# Designing an antibody Fv against the thioredoxin domain of DsbD

Our starting design is an antibody Fv modelled against the thioredoxin domain of the thiol:disulfide interchange protein DsbD from Pseudomonas fluorescens. All structures and binding effects here are computed, not measured, and may be mistaken.

Target: VTAHDAFTTVKSPAELQGALDSARAQGQWVLLDYYADWCVSCKIMEKTVFGQPQVLEALKDVRLLRLDVTLDNADGRELLSRYKVPGPPSMLWIGPDGSERRSQRITGEVDANAFLQRWTQTRE

Starting design: VH: QITLKESGPTLVKPTQTLTLTCSFSGFSLNTDGVGVGWIRQPPGKALEWLALIIYDLDPIHTTSLKTRLTISKDTSKNQVVLTMTNMDPVDTATYYCARSGLLDGSGSRPFDIWGQGTTVTVSS VL: ELVLTQPPSVSAAPGQKVTISCSGSSSIFGWFRVSWYQQLPGTAPKLLIYDNNKRPSGIPDRFSGSKSGTSATLGITGLQTGDEADYYCGTRDNRSGLHVFGGGTELTVL

HC and LC mark the binder's heavy and light chains; residues without either label belong to the target. Numbering is sequential along each chain.

In CDR-H2, HC I54, HC Y55, HC L57 and HC I60 lie against helical residues V40, I44, K47 and T48. CDR-H3 follows the E109–D111 loop. CDR-L1 meets P86 and T107, while CDR-L3 reaches W38, V40 and S41. Each candidate is built from the current lead, initially this design.

## 1. HC I54V + HC G105R + LC W31I + LC N94S

HC I54 touches I44, and LC W31 covers P86 and T107. The backbones of HC G105 and LC N94 hydrogen-bond to D111 and S41, respectively. Think of this set as a predicted downgrade to binding. No reliable pose emerges, so the cause stays open.

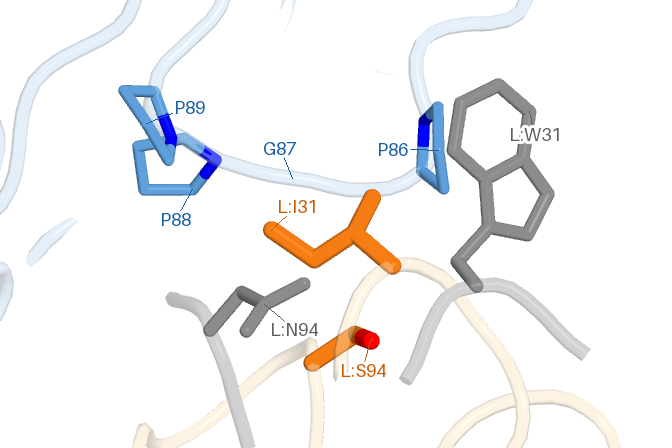
LC W31I + LC N94S near P86–P89, with the old binder overlaid on the new pose, old side chains gray, new ones orange and target residues blue. Each close-up shows one of several predicted models, with close polar atoms joined by dashes; the text follows the consensus of the predictions, so the two can differ.

## 2. HC L57I

HC L57 rests on I44. This substitution yields a tighter predicted binder, which becomes the current lead. Isoleucine keeps I44 and adds K43, suggesting that branching nearer the backbone suits this helix.

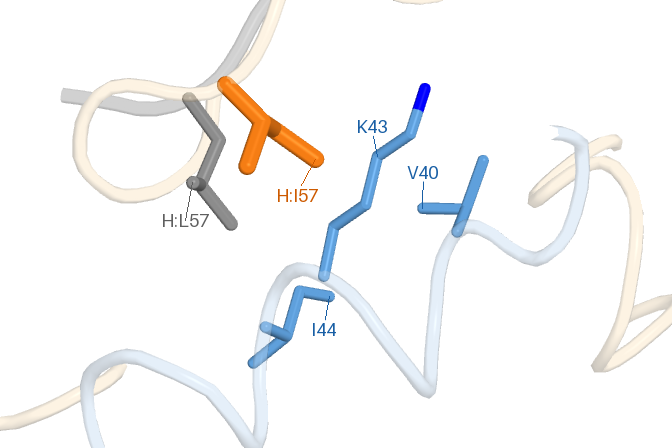
HC L57I beside V40, K43 and I44.

## 3. HC I60M + HC S106N + HC R109Y + LC R33E

HC I60 contacts V40, and HC R109 forms a salt bridge with E109. HC S106 grazes E109 and V110, as LC R33 does T107. Built from the current lead, this variant is predicted to be much the weaker binder. Its placement is uncertain, though removing positive charge near E109 may contribute.

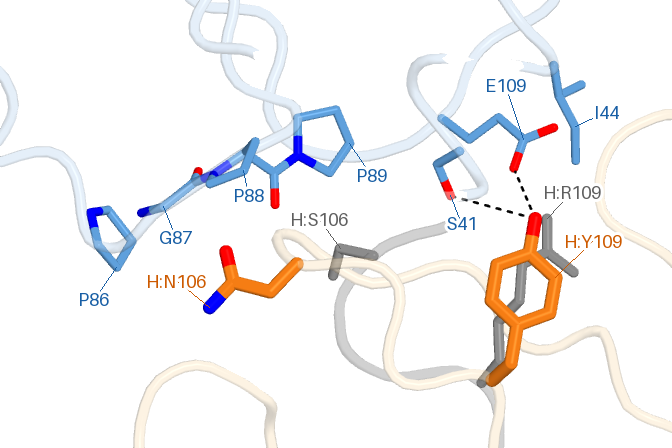
HC R109Y + HC S106N with S41, I44, P86–P89 and E109, the old binder overlaid on the new pose.

## 4. HC D56I + HC I57V

HC D56 brushes K47, while HC I57 lies against K43 and I44. Checked in silico, the pair looks like a large downgrade. There is no dependable structure, but losing an acid near lysine and shortening a packing side chain could both matter.

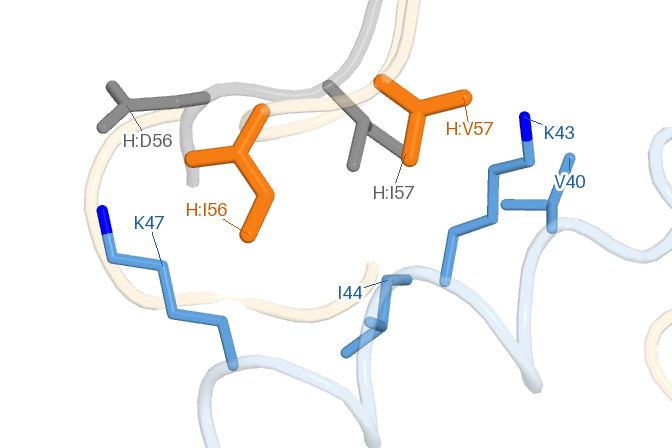
HC D56I + HC I57V beside V40, K43, I44 and K47.

## 5. HC Y55H + HC I57L + HC G105Y + LC R33A

HC Y55 touches T48, HC I57 meets K43 and I44, HC G105 bonds to the D111 backbone, and LC R33 skims T107. It seems that this set is strongly unfavorable to predicted binding. The pose is unresolved, so contacts offer no explanation.

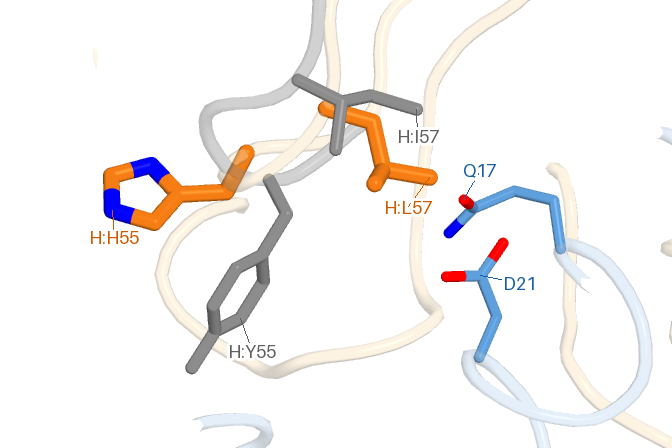
HC Y55H + HC I57L with Q17 and D21, the old binder overlaid on the new pose.

## 6. HC I60M

HC I60 sits against V40. The change seems to hurt predicted binding badly. No trustworthy pose results; perhaps the longer, more flexible methionine fits poorly here. It may also have contributed to candidate 3's decline.

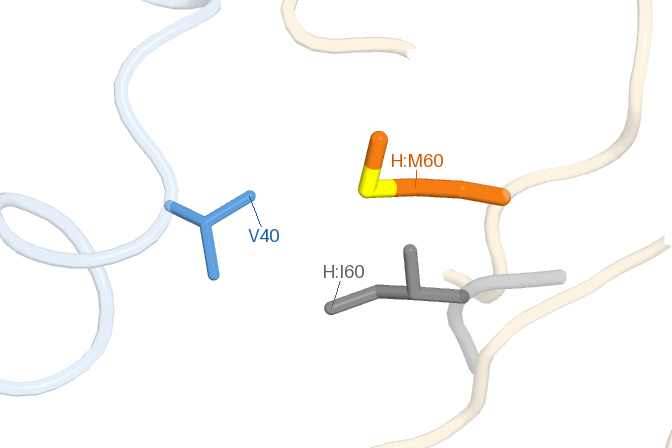
HC I60M beside V40.

## 7. HC I60L + LC F29V + LC W31Y + LC R92L

HC I60 contacts V40, LC F29 has no stable partner, and LC W31 spans P86–P89 and T107. LC R92 bonds to S41 and pairs with E109. Think of this set as a predicted upgrade, carried forward in the current lead.

HC L60 keeps V40, and LC V29 reaches W38. LC Y31 retains ring packing on P86 and T107 while hydrogen-bonding to S90. Elsewhere, LC R33 bonds to T107, LC N94 bonds to the S41 backbone, and HC R109 meets I44. Together these gains may outweigh the polar contacts lost by LC L92, which merely grazes S41.

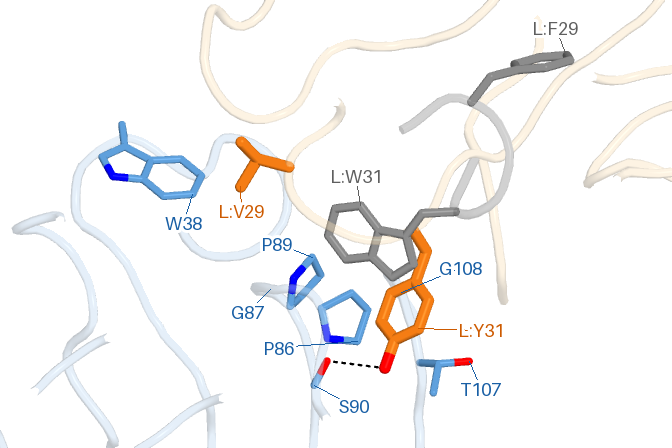
LC F29V + LC W31Y with W38, P86, S90 and T107.

## 8. HC D32N + LC G30V

HC D32 has no lasting contact; LC G30 shares a backbone hydrogen bond with P86. The pair yields a tighter predicted binder and becomes the current lead.

HC N32 packs against T48 and bonds to its backbone, plausibly because an amide can donate a hydrogen bond where aspartate cannot. LC V30 lays nonpolar surface on P86 and G87. These gains apparently offset lost HC packing at V40, I44 and K47, though neither substitution is tested alone.

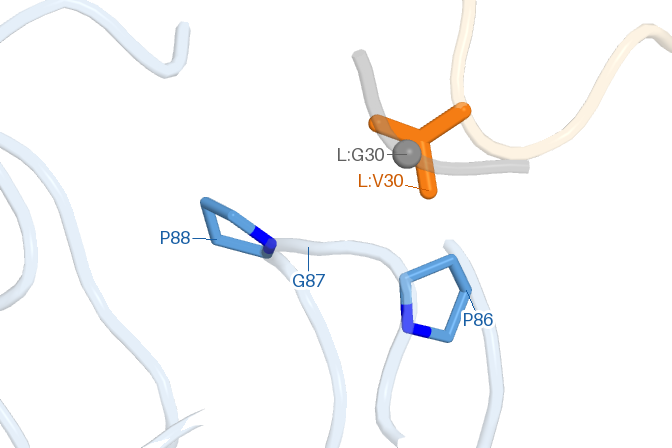
LC G30V beside P86, G87 and P88.

## 9. HC G33N + HC L60I + HC R109W

HC G33 lightly touches T48, as HC L60 does V40, and HC R109 pairs with E109. This variant is computed to be much weaker than the current lead. It has no reliable pose, but leaving E109 without its charged partner is a plausible cost.

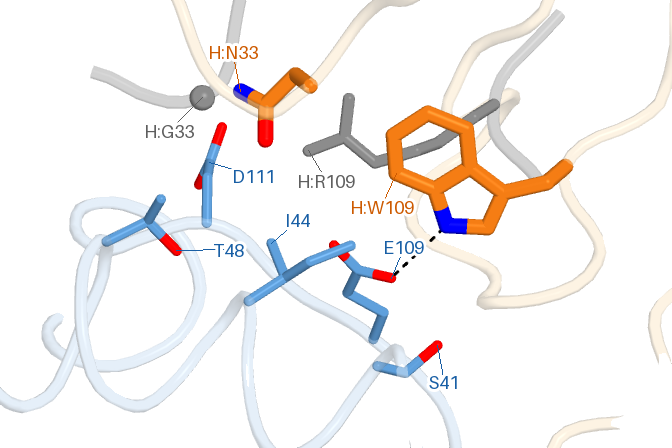
HC G33N + HC R109W with S41, I44, T48, E109 and D111.

## 10. HC I54L + HC D56N + LC V30I

HC I54 grazes I44, HC D56 forms a salt bridge with K47, and LC V30 covers P86 and G87. In silico, this looks like a major downgrade.

HC L54 and HC L60 gain helix packing, but HC N56 offers K47 only a backbone hydrogen bond. LC I30 has no steady contact, and LC N94 loses C39 and a bond to V40. The extra packing probably cannot repay these losses.

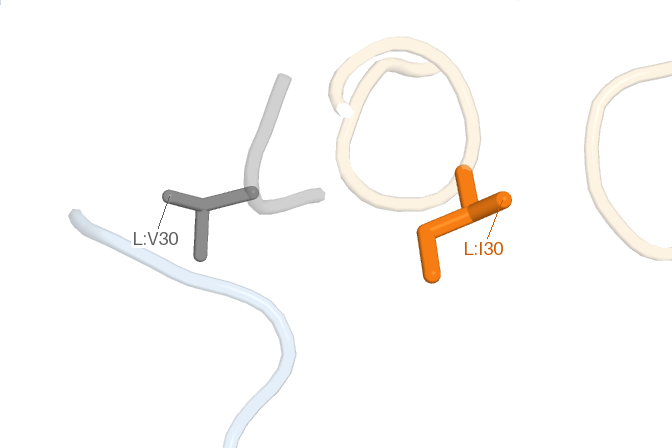
LC V30I, the old binder overlaid on the new pose, with no target residue near enough to draw.

## 11. HC I57F + HC L60S + LC N94Y

HC I57 contacts I44 and K47, and HC L60 skims V40. LC N94 touches C39 and hydrogen-bonds to V40 and S41. Placed in the current lead, these substitutions seem highly unfavorable to modelled binding.

HC F57 adds K43, HC S60 disengages, and LC Y94 lies on P88 and P89. HC N32, HC R109 and LC V30 also lose contacts. Trading asparagine's compact hydrogen-bond network for a bulky ring is one likely cost.

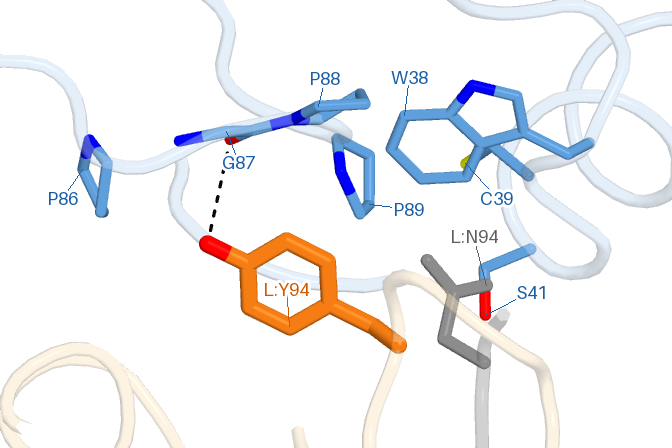
LC N94Y with W38, C39, S41 and P86–P89.

## 12. HC G35Y + HC S106E + LC V29I + LC N94Q

HC G35 and LC V29 currently lack stable contacts, HC S106 touches V110, and LC N94 holds C39–S41. The change seems to hurt predicted binding severely. Without a dependable pose, we can only suspect that glutamine overreaches or that glutamate is repelled by the acidic loop.

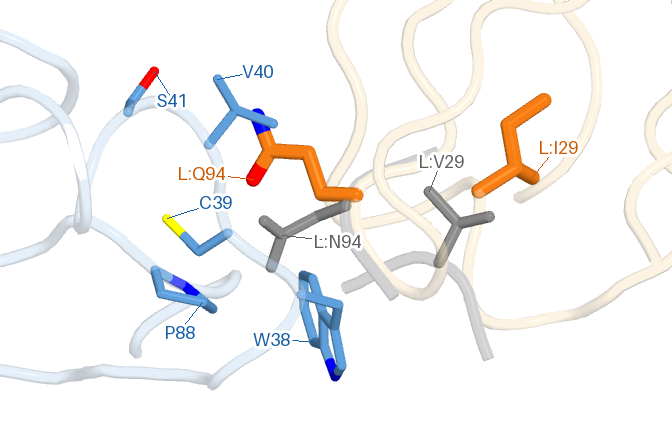
LC V29I + LC N94Q with W38–S41 and P88, the old binder overlaid on the new pose.

## 13. HC I57Y + HC L102R

HC I57 rests on I44 and K47; HC L102 lines E109–D111. Think of the pair as a steep predicted downgrade. The geometry is uncertain, but larger, more polar side chains may disrupt packing at either site.

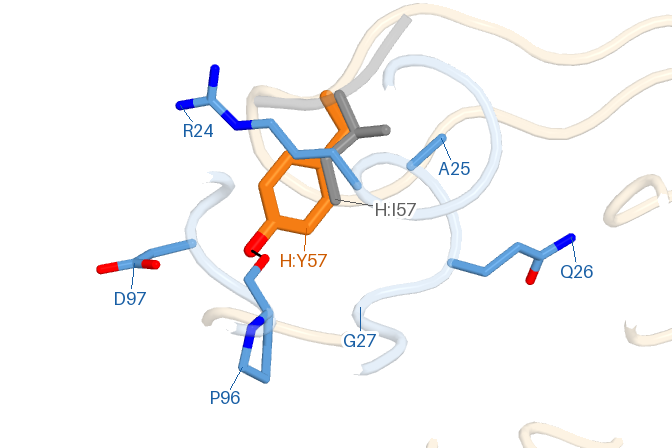
HC I57Y with R24–G27, P96 and D97, the old binder overlaid on the new pose.

## 14. HC G33H + HC I57F + HC L102K + LC G97W

HC G33 brushes T48 and LC G97 brushes V40, while HC I57 packs against the helix and HC L102 against the acidic loop. This set yields a far looser predicted binder. No pose is convincing; all four side chains grow, so crowding is possible.

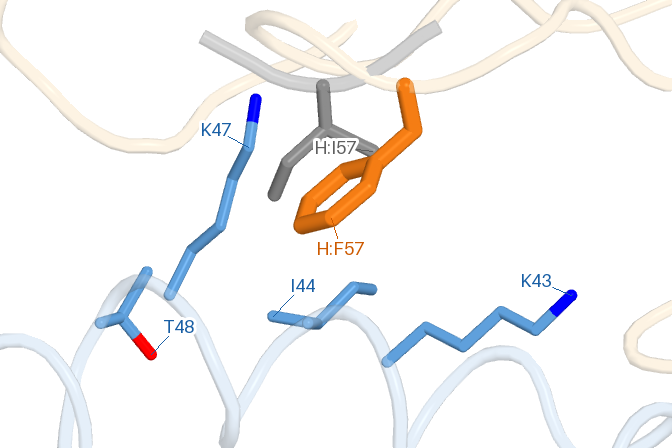
HC I57F beside K43, I44, K47 and T48.

## 15. LC V30G + LC Y31F + LC R33G

LC V30 covers P86 and G87. LC Y31 touches P86, T107 and G108 and bonds to S90, while LC R33 bonds to the T107 backbone. Compared with the current lead, this variant is the weaker predicted binder.

Both glycines lose contact, and LC N94 loses its hold on C39 and V40. LC F31 packs more broadly but lacks the hydroxyl for S90. Wider ring contact apparently cannot replace what is removed.

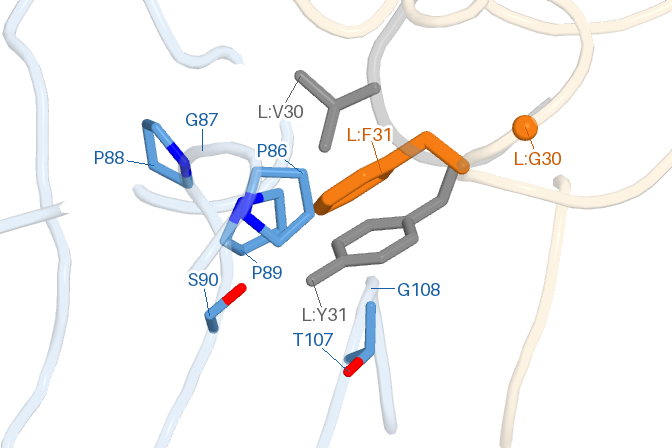
LC V30G + LC Y31F with P86–S90, T107 and G108.

## 16. HC G35R

HC G35 makes no consistent target contact. Checked computationally, the substitution looks like a large downgrade. The pose is unreliable; one possibility is that the new arginine crowds or repels HC R109, which already pairs with E109.

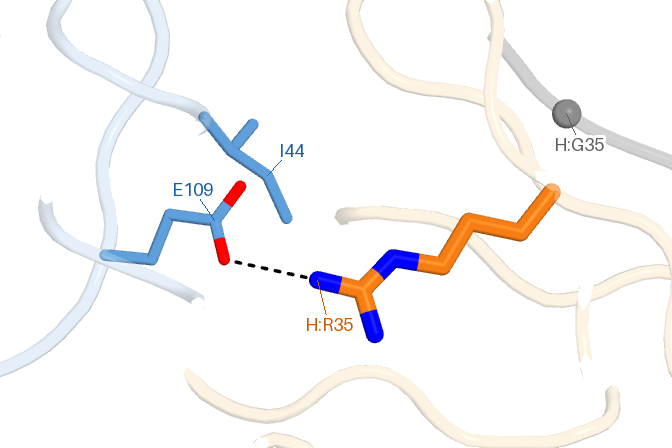
HC G35R with I44 and E109.

## 17. HC G33N + HC G35R + HC R109W

HC G33 grazes T48, HC G35 has no steady partner, and HC R109 holds E109. It seems that this combination is favorable to predicted binding, and it becomes the current lead.

HC R35 takes over the E109 salt bridge. HC W109 bonds to the E109 backbone and covers V110 and D111, while HC N33 also meets D111. The hydrogen bonds from HC N32 to T48 and HC G105 to D111 are lost.

Compare candidates 9 and 16: one removes the arginine serving E109, and the other adds a second. Here the charge is relocated, which probably frees HC position 109 for packing. Candidate 9 also carries HC L60I, so that comparison is imperfect.

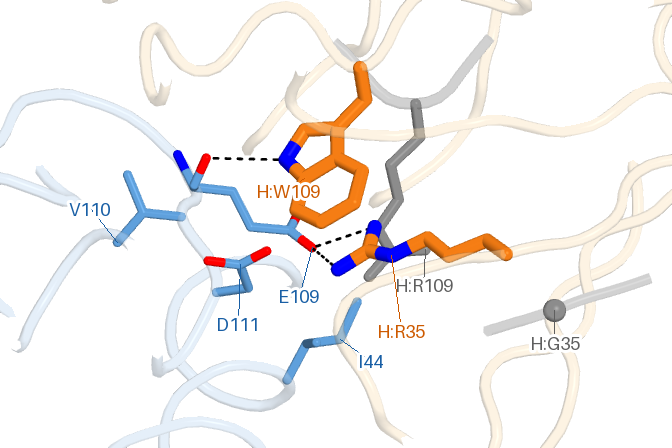
HC G35R + HC R109W with I44 and E109–D111.

## The final design

Candidate 17 is the best overall and is predicted to bind far better than the start. It accumulates the substitutions of candidates 2, 7, 8 and 17.

Final design: VH: QITLKESGPTLVKPTQTLTLTCSFSGFSLNTNNVRVGWIRQPPGKALEWLALIIYDIDPLHTTSLKTRLTISKDTSKNQVVLTMTNMDPVDTATYYCARSGLLDGSGSWPFDIWGQGTTVTVSS VL: ELVLTQPPSVSAAPGQKVTISCSGSSSIVVYFRVSWYQQLPGTAPKLLIYDNNKRPSGIPDRFSGSKSGTSATLGITGLQTGDEADYYCGTLDNRSGLHVFGGGTELTVL

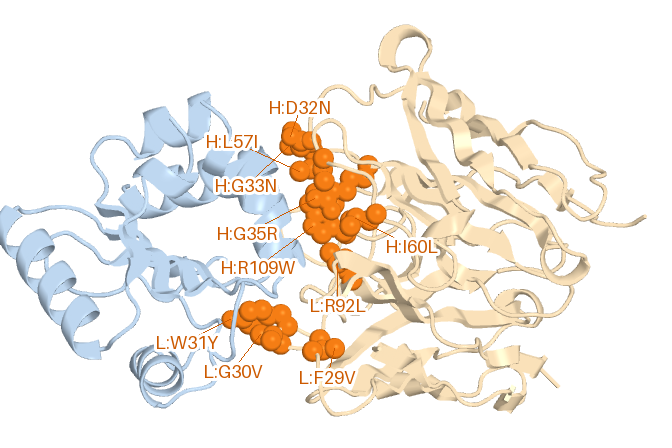
The final complex, with the target pale blue, the binder pale orange and side chains that differ from the start as orange spheres.

## What this target wants

At the E109–D111 loop, the predictions favor a single arginine paired with E109 and packing around it: HC R35 together with HC W109, HC N33 and HC L102. Along the helix, they favor branched, nonpolar HC I57, an acid at HC 56 facing K47, and an amide at HC 32 beside T48.

On the light chain, they favor small, nonpolar LC V30 against P86 and G87, a hydroxyl-bearing ring at LC 31 for S90, and LC R33 bonding to T107. Compact, polar LC N94 holds V40 and S41, helped by the backbone of LC R95, a residue that also packs against W38.

The predictions disfavor methionine at HC 60 and adding HC R35 while HC R109 remains. Replacing HC D56 or LC N94, putting a positive charge at HC 102, and stripping CDR-L1 side chains also look risky, although that evidence comes only from combined substitutions.